# Helical minibinder variants against a bacterial Asp/Glu/hydantoin racemase

A leucine at the end of a helix marks this site on a bacterial Asp/Glu/hydantoin racemase. It shares that helix with an alanine and a proline, while a second helix contributes a tyrosine and several polar side chains. All structures and outcomes here were computed, and none was measured in an experiment.

Target sequence: MAKKVVFLHTVPSLVGLFTDLSKELLPAFEVMHVADEMLLKLVLEQGGLSPFIYQRVGEHAIAAERAGTSAVQCTCSSISPCVDAVQPLVGIPVLKIDQPMIDEALRIGKRIGVAATAPTTLKPTTELVRQRAAFFQIDVQVESRLCEGAYQALFNGDTHTHDEIVRQNLRELMERNEVILLAQASMARVVDTLSPSEKRVPILSSPRLALEYLKSVLAK

Starting binder, 66 residues: MTRFEQLLREALLIAIRVVARAYGKGDEDLIRKARPVVAQLEKTAAEGHDEEMLIILYRQFEALLQ

In silico complex, binder last:
């Protein structure tokens, strides 16, 4: 019988991305999606996590286990702190979107830039970099960069302005850092618009690295 | 559902409420107090048979919400 995996999204438009990536990396698995847009909206309104958001993530993880899934892959870094809190409540792995990308960055260099368009994503990803560095006993210099105005531009339908703001911030980060992390999976599209000569250091995004790690977890 | 499974469900539901309050509010004292209770719940769930422990754990979580 095919093993099942659940993706927990806070952005419904990511369902397609992870469906396509799963066809490539997890072809033997039955993939299911839970998209809870309310979580992202509440995180943005509240400026962070709350007891209700922790509870809701825990409820999703328990439901996924009862549905007979082998793992839950979260796809939003804003809720990554919830994963540590809820993991002991279920017997299946609950995975953070950003941890495999962060662990890869720690193998590449010690000056790490973190880019996000939302503070509610930037803060938990930046903190996870420091936590993982401490776990591996690695000294790092972390520069976190909020691409100010980009989220609002995208919310207003102005993709062009969003992308230009993100590109400018990435160029500046690349001047000072050895590896750049994209705290939001949606930012990876903008990297493709940079010329090869502009990409002077590795720029990592989370989706592929997360699913490669998920594959290794499911193989066990 | 078996009686063990019913009790486990109730213990998990209250455990989520404790964890949600503790981490969602950054309540360091509650996090510290909840951690061993959650660890015992994890162990009890994995063993799959100790109904009395589930009742004890439920009451411990209940007390933490007071």
């Amino acid at each position: 019988m095919a093993k099942k995996v659940v993706f927990l999204h806070t952005v419904p438009s990511l369902v397609g991305l992870f469906t396509d990536l799963s066809k490539e990396l997890l072809p033997a698995f039955e993939v299911m999606h839970v998209a809870d847009e309310m979580l992202l909206k509440l995180v943005l309104e509240q400026g962070g996590l709350s007891p209700f958001i922790y509870q809701r993530v825990g409820e999703h993880a328990i439901a996924a286990e009862r549905a007979g899934t082998s793992a839950v892959q979260c796809t939003c870094s804003s809720i990554s702190p919830c994963v540590d809190a809820v993991q002991p409540l279920v017997g299946i792995p609950v995975l953070k979107i950003d941890q495999p990308m962060i662990d890869e960055a720690l193998r590449i260099g010690k000056r790490i830039g973190v880019a996000a368009t939302a503070p509610t994503t930037l803060k938990p990803t930046t903190e996870l970099v420091r936590q993982r560095a401490a776990f591996f006993q690695i000294d790092v210099q972390v520069e976190s960069r909020l691409c100010e105005g980009a989220y609002q531009a995208l919310f207003n339908g102005d993709t062009h302005t969003h992308d230009e703001i993100v590109r400018q911030n990435l160029r500046e980060l690349m001047e000072r850092n050895e590896v750049i992390l994209l705290a939001q999976a949606s930012m990876a599209r903008v990297v493709d618009t940079l010329s090869p000569s502009e990409k002077r250091v590795p720029i990592l995004s989370s989706p592929r690295l997360a699913l490669e790690y998920l594959k290794s977890v499911l193989a066990k | 559902m078996t009686r063990f499974e019913q009790l486990l469900r109730e213990a998990l539901l209250i455990a989520i409420r404790v964890v949600a309050r503790a981490y969602g509010k950054g309540d360091e004292d509650l996090i510290r107090k909840a951690r061993p209770v959650v660890a015992q719940l994890e162990k009890t769930a994995a063993e799959g048979h100790d109904e009395e422990m589930l009742i004890i754990l439920y009451r411990q979580f209940e007390a933490l919400l007071q």

In the starting model, the binder's first helix set L12 against target L89, V19 against A85, and R9 against R66. Binder I16 lay on target Q55, E59 and I62, and binder A20 on P51, Y54 and Q55. Binder Y23 spanned target Y54 and A85, and binder K25 met P51. From the second helix, V38 and E42 rested on target P88.

Each mutant was made from, and compared with, the best design at that point, called the parent.

## 1. Mutant I16L

Grafting I16L onto the starting design greatly improved its predicted grip on the target. Isoleucine at this first-helix position had touched target Q55, E59 and I62. Leucine kept Q55 and E59, left I62, and reached G58 and L89, linking both helices of the site.

The two side chains are isomers, so shape was the likely cause. Leucine branches farther from the backbone, which may let it fill the space over a glycine. I16L was carried forward.

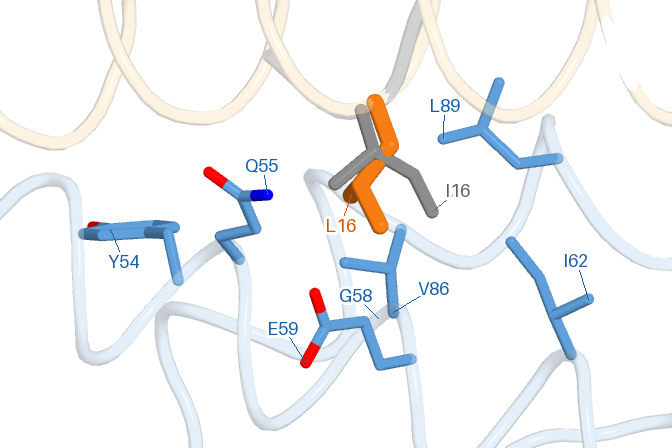
I16L, with the old side chain in gray, the new one in orange, and target residues including Q55, G58, E59, I62 and L89 in blue. The close-ups each come from a single predicted structure, whose polar contacts are dashed; the discussion ignores those that don't recur across predictions.

## 2. Mutant L12Y

With L12Y, the computed affinity fell sharply. Both leucine and tyrosine lay against target L89, so the contacts alone did not explain the loss. A broad, rigid ring may have been hard to accommodate there. The parent kept L12.

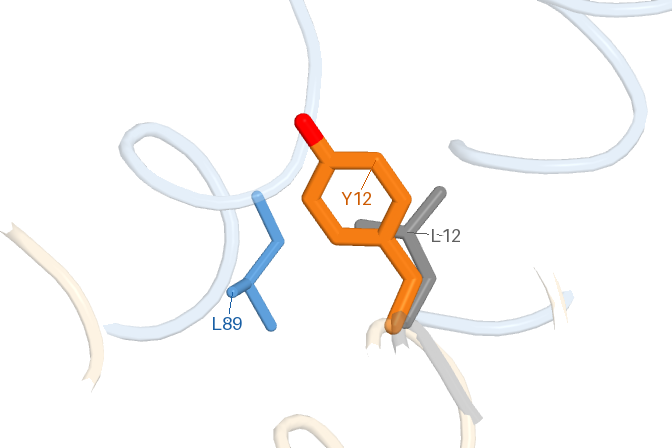
L12Y beside target L89.

## 3. Mutant L16T

Modelled with the target, L16T appeared to be a much weaker binder. Leucine had contacted target Q55, G58, E59 and L89, whereas the mutant could not be placed reliably. Threonine is shorter, polar and branched next to the backbone, and probably could not fill the same space. L16 stayed.

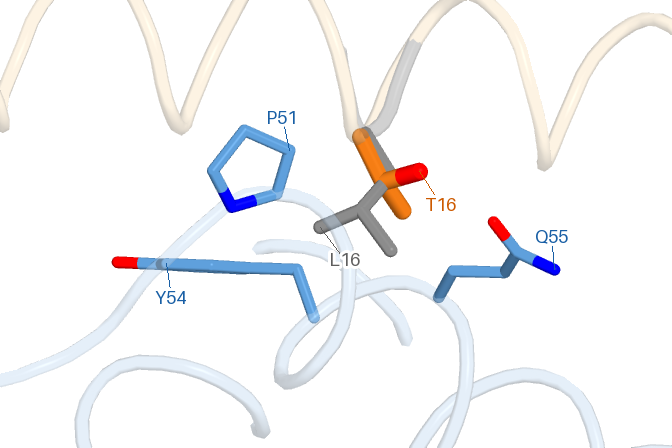
L16T with target P51, Y54 and Q55, the parent overlaid on the mutant's pose.

## 4. Mutant Y23M

For Y23M, predicted affinity dropped far below the parent's. The binder's tyrosine had lain across target Y54 and A85, and with methionine the binding arrangement became uncertain. A flexible chain presumably could not replace the flat aromatic surface joining those two residues. Y23 was retained.

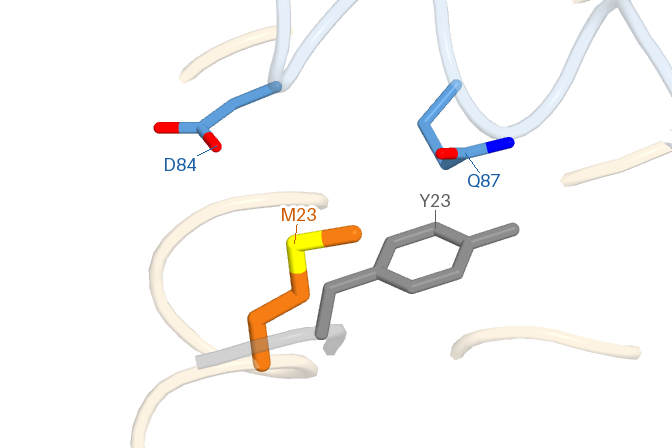
Y23M with target D84 and Q87, the parent superimposed on the mutant's pose.

## 5. Mutant G24M

G24M made modelled binding much weaker. The binder's glycine had only grazed target L49, S50, P51 and Y54, and the mutant had no dependable position on the target. Those light contacts probably reflected a close backbone approach, with too little room for a long side chain. The edit was dropped.

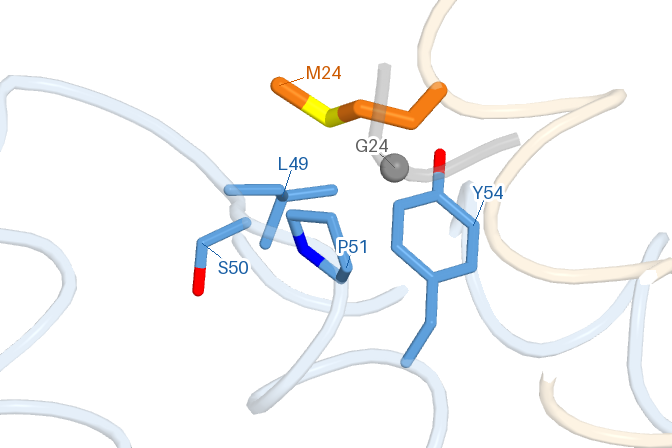
G24M with target L49, S50, P51 and Y54.

## 6. Mutant A20M

In models of the complex, A20M bound far less favorably than the parent. Alanine had fitted its methyl group against target P51, Y54 and Q55, but methionine gave no trustworthy placement. The longer side chain likely held the first helix away from the target. A20 remained.

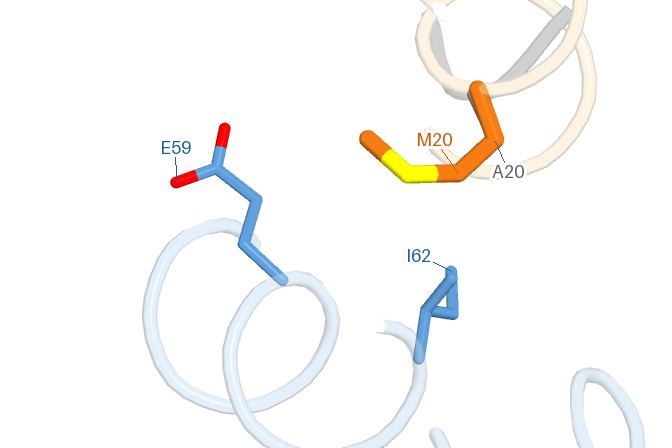
A20M with target E59 and I62, the parent overlaid on the mutant's pose.

## 7. Mutant K25N

Introducing K25N into the parent tightened its predicted hold on the target. Lysine and asparagine both rested on target P51, so no new contact accounted for the gain. A shorter, uncharged side chain may simply sit more easily beside the proline ring. K25N joined I16L in the parent.

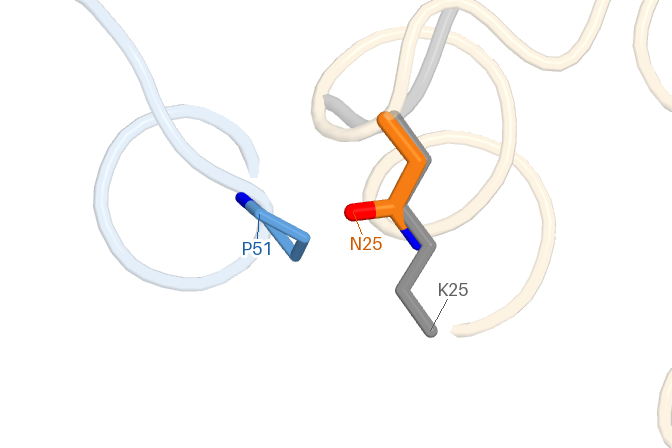
K25N beside target P51.

## 8. Mutant L12R

With L12R, predicted affinity rose. Leucine had touched only target L89. Arginine kept that contact, extended to V90, formed a salt bridge with E65 and made a hydrogen bond to the backbone of L89. Binder A15 also came to rest on target L89.

Arginine probably suited this spot because its flexible stem can cover nonpolar surface while its charged tip reaches polar partners, a combination that tyrosine had not supplied. The parent became L12R/I16L/K25N.

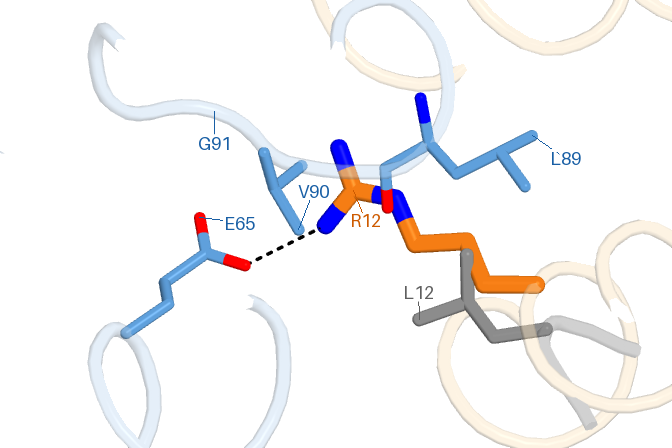
L12R with target E65, L89, V90 and G91.

## 9. Mutant A15V

The A15V mutant looked like a weaker binder in the modelled complex. Valine touched target L89 as alanine had, but binder V19, one turn along the helix, lost the contact it had with L89 in the parent. The added bulk may have kept that neighbor from settling onto the leucine. A15 was kept.

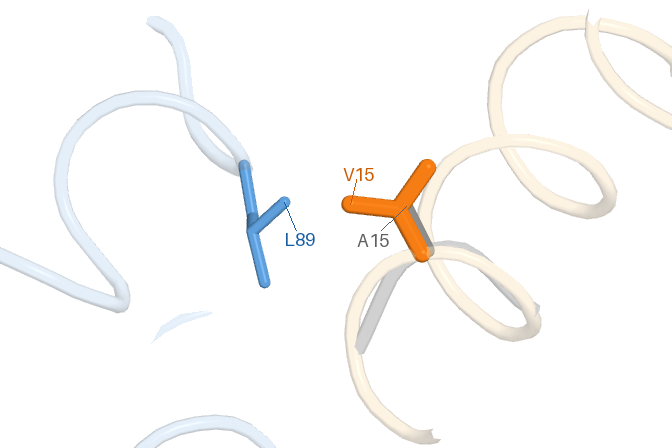
A15V beside target L89.

## 10. Mutant R17T

For R17T, computed affinity stayed about level with the parent's. Arginine and threonine each only brushed target Q55. This first-helix position seemed peripheral, which would explain why losing both length and charge mattered so little. The edit was not carried forward.

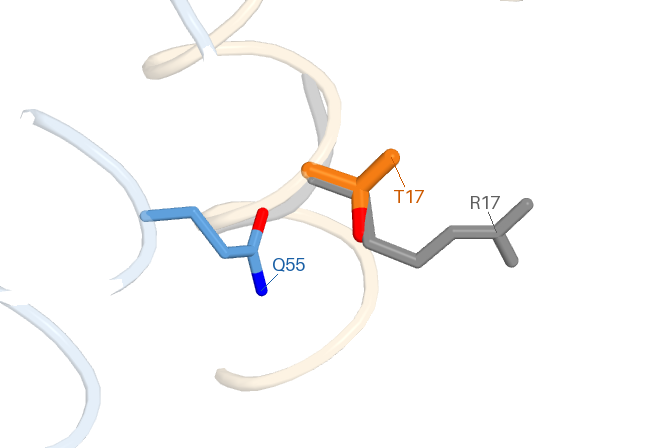
R17T near target Q55.

## 11. Mutant A46I

A46I made little difference to predicted binding. The position lay on the binder's second helix, where neither alanine nor isoleucine had a consistent contact with the target. The extra nonpolar surface apparently had no partner to cover. The parent was unchanged.

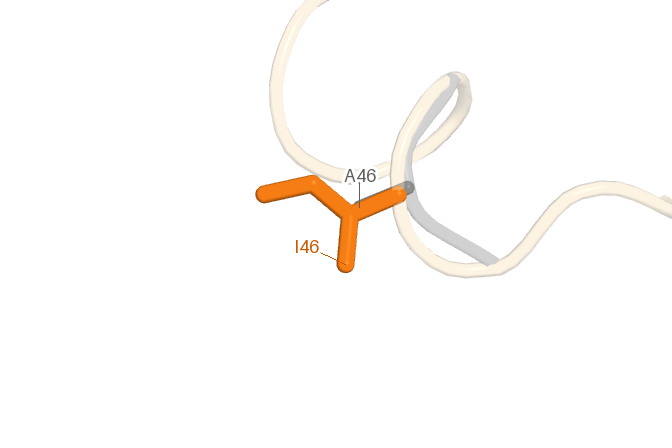
A46I, with no target residue near enough to be drawn.

## 12. Mutant A20Y

In the computed complex, A20Y bound much less favorably than the parent. Alanine had sat against target Y54 and Q55, while the tyrosine mutant's placement was unreliable. Together with A20M, this suggested a size limit that applied to rings and flexible chains alike. A20 stayed.

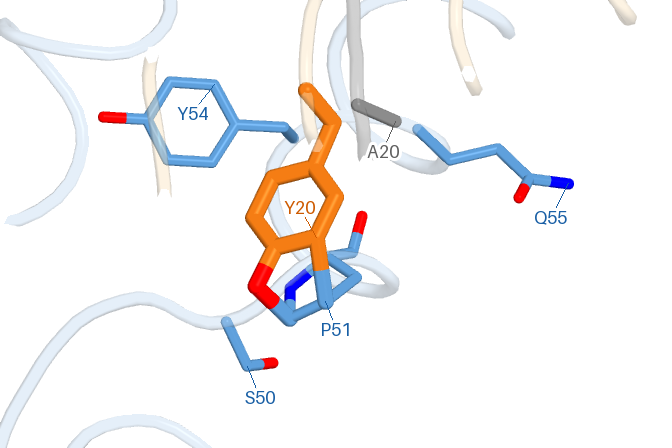
A20Y with target S50, P51, Y54 and Q55.

## 13. Mutant N25H

Grafting N25H onto the parent left its predicted grip essentially unchanged. Histidine leaned on target P51 just as asparagine had. Both are shorter than lysine and largely uncharged, so those traits may have mattered more than exact shape. The parent kept N25.

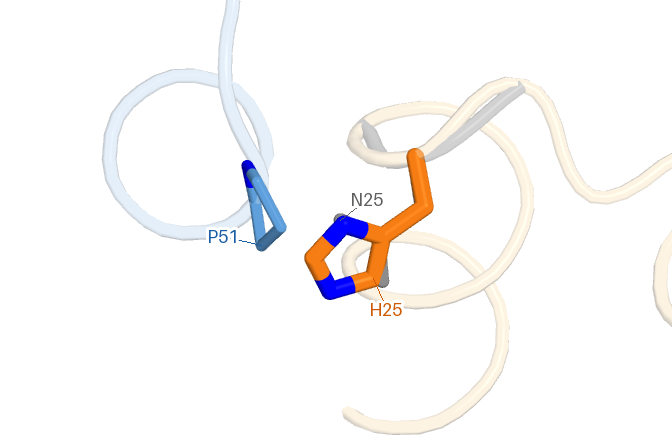
N25H beside target P51.

## 14. Mutant V19F

With V19F, modelled affinity fell. Valine had touched both A85 and L89 on the target, whereas phenylalanine touched only A85. The ring was probably too large to nestle against both. As with A15V, a bigger nonpolar residue came with the loss of the contact between binder position 19 and target L89. V19 was retained.

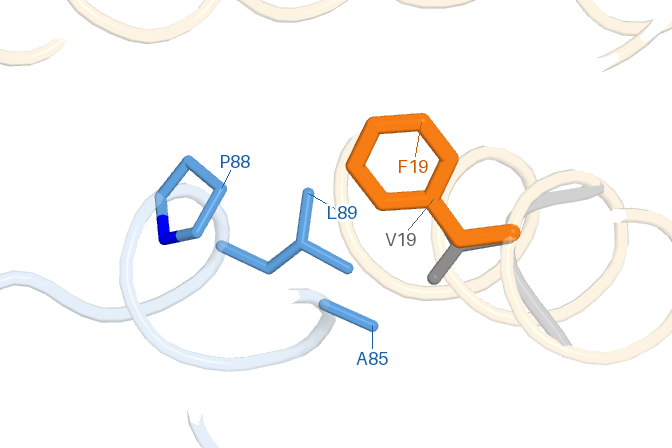
V19F with target A85, P88 and L89.

## 15. Mutant L16R

L16R, modelled with the target, appeared to be a far weaker binder. Leucine's fit against target Q55, G58, E59 and L89 gave way to an uncertain arrangement. Although E59 offered an opposite charge, the space probably called for a compact nonpolar group. Leucine stayed, having outranked isoleucine, threonine and arginine.

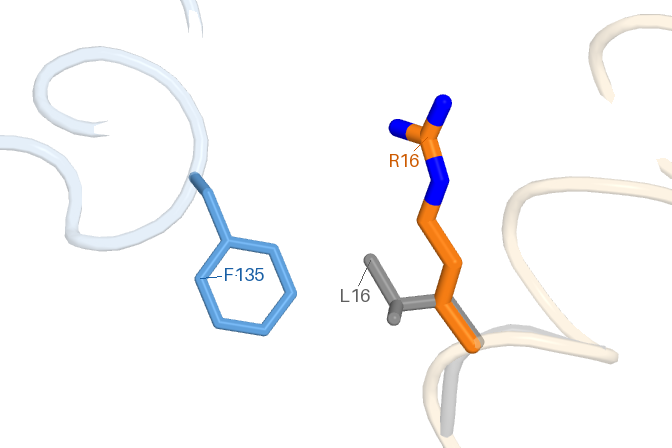
L16R with target F135, the parent superimposed on the mutant's pose.

## The best design

L12R/I16L/K25N was the best design of the series. Its predicted binding was far better than that of the start, and its interface was modelled with confidence.

Final sequence: MTRFEQLLREARLIALRVVARAYGNGDEDLIRKARPVVAQLEKTAAEGHDEEMLIILYRQFEALLQ

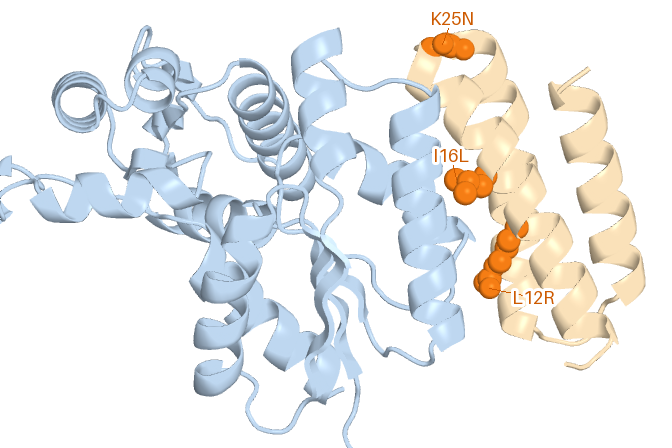
The whole final complex, with the target in pale blue, the binder in pale orange, and the side chains of L12R/I16L/K25N as orange spheres.

## What this target wants from a binder

The predictions favored one closely fitted helix carrying most of the interface. At its center they preferred leucine at binder position 16, reaching target G58 and L89, with the small A15 and V19 also against L89. On one side, binder R12 paired with target E65 and the backbone of L89. On the other, binder Y23 covered target Y54 and A85, and asparagine or histidine at position 25 suited target P51.

Binder V38 and E42 rested on target P88, and binder R9 lay near the like charge of target R66, but none of the three was varied. The single edits at binder positions 17 and 46 had little predicted effect.

The models mainly disfavored added bulk, strongly at binder A20 and G24 and plainly at A15 and V19. They also argued strongly against tyrosine at 12, threonine or arginine at 16, and methionine in place of the ring at 23.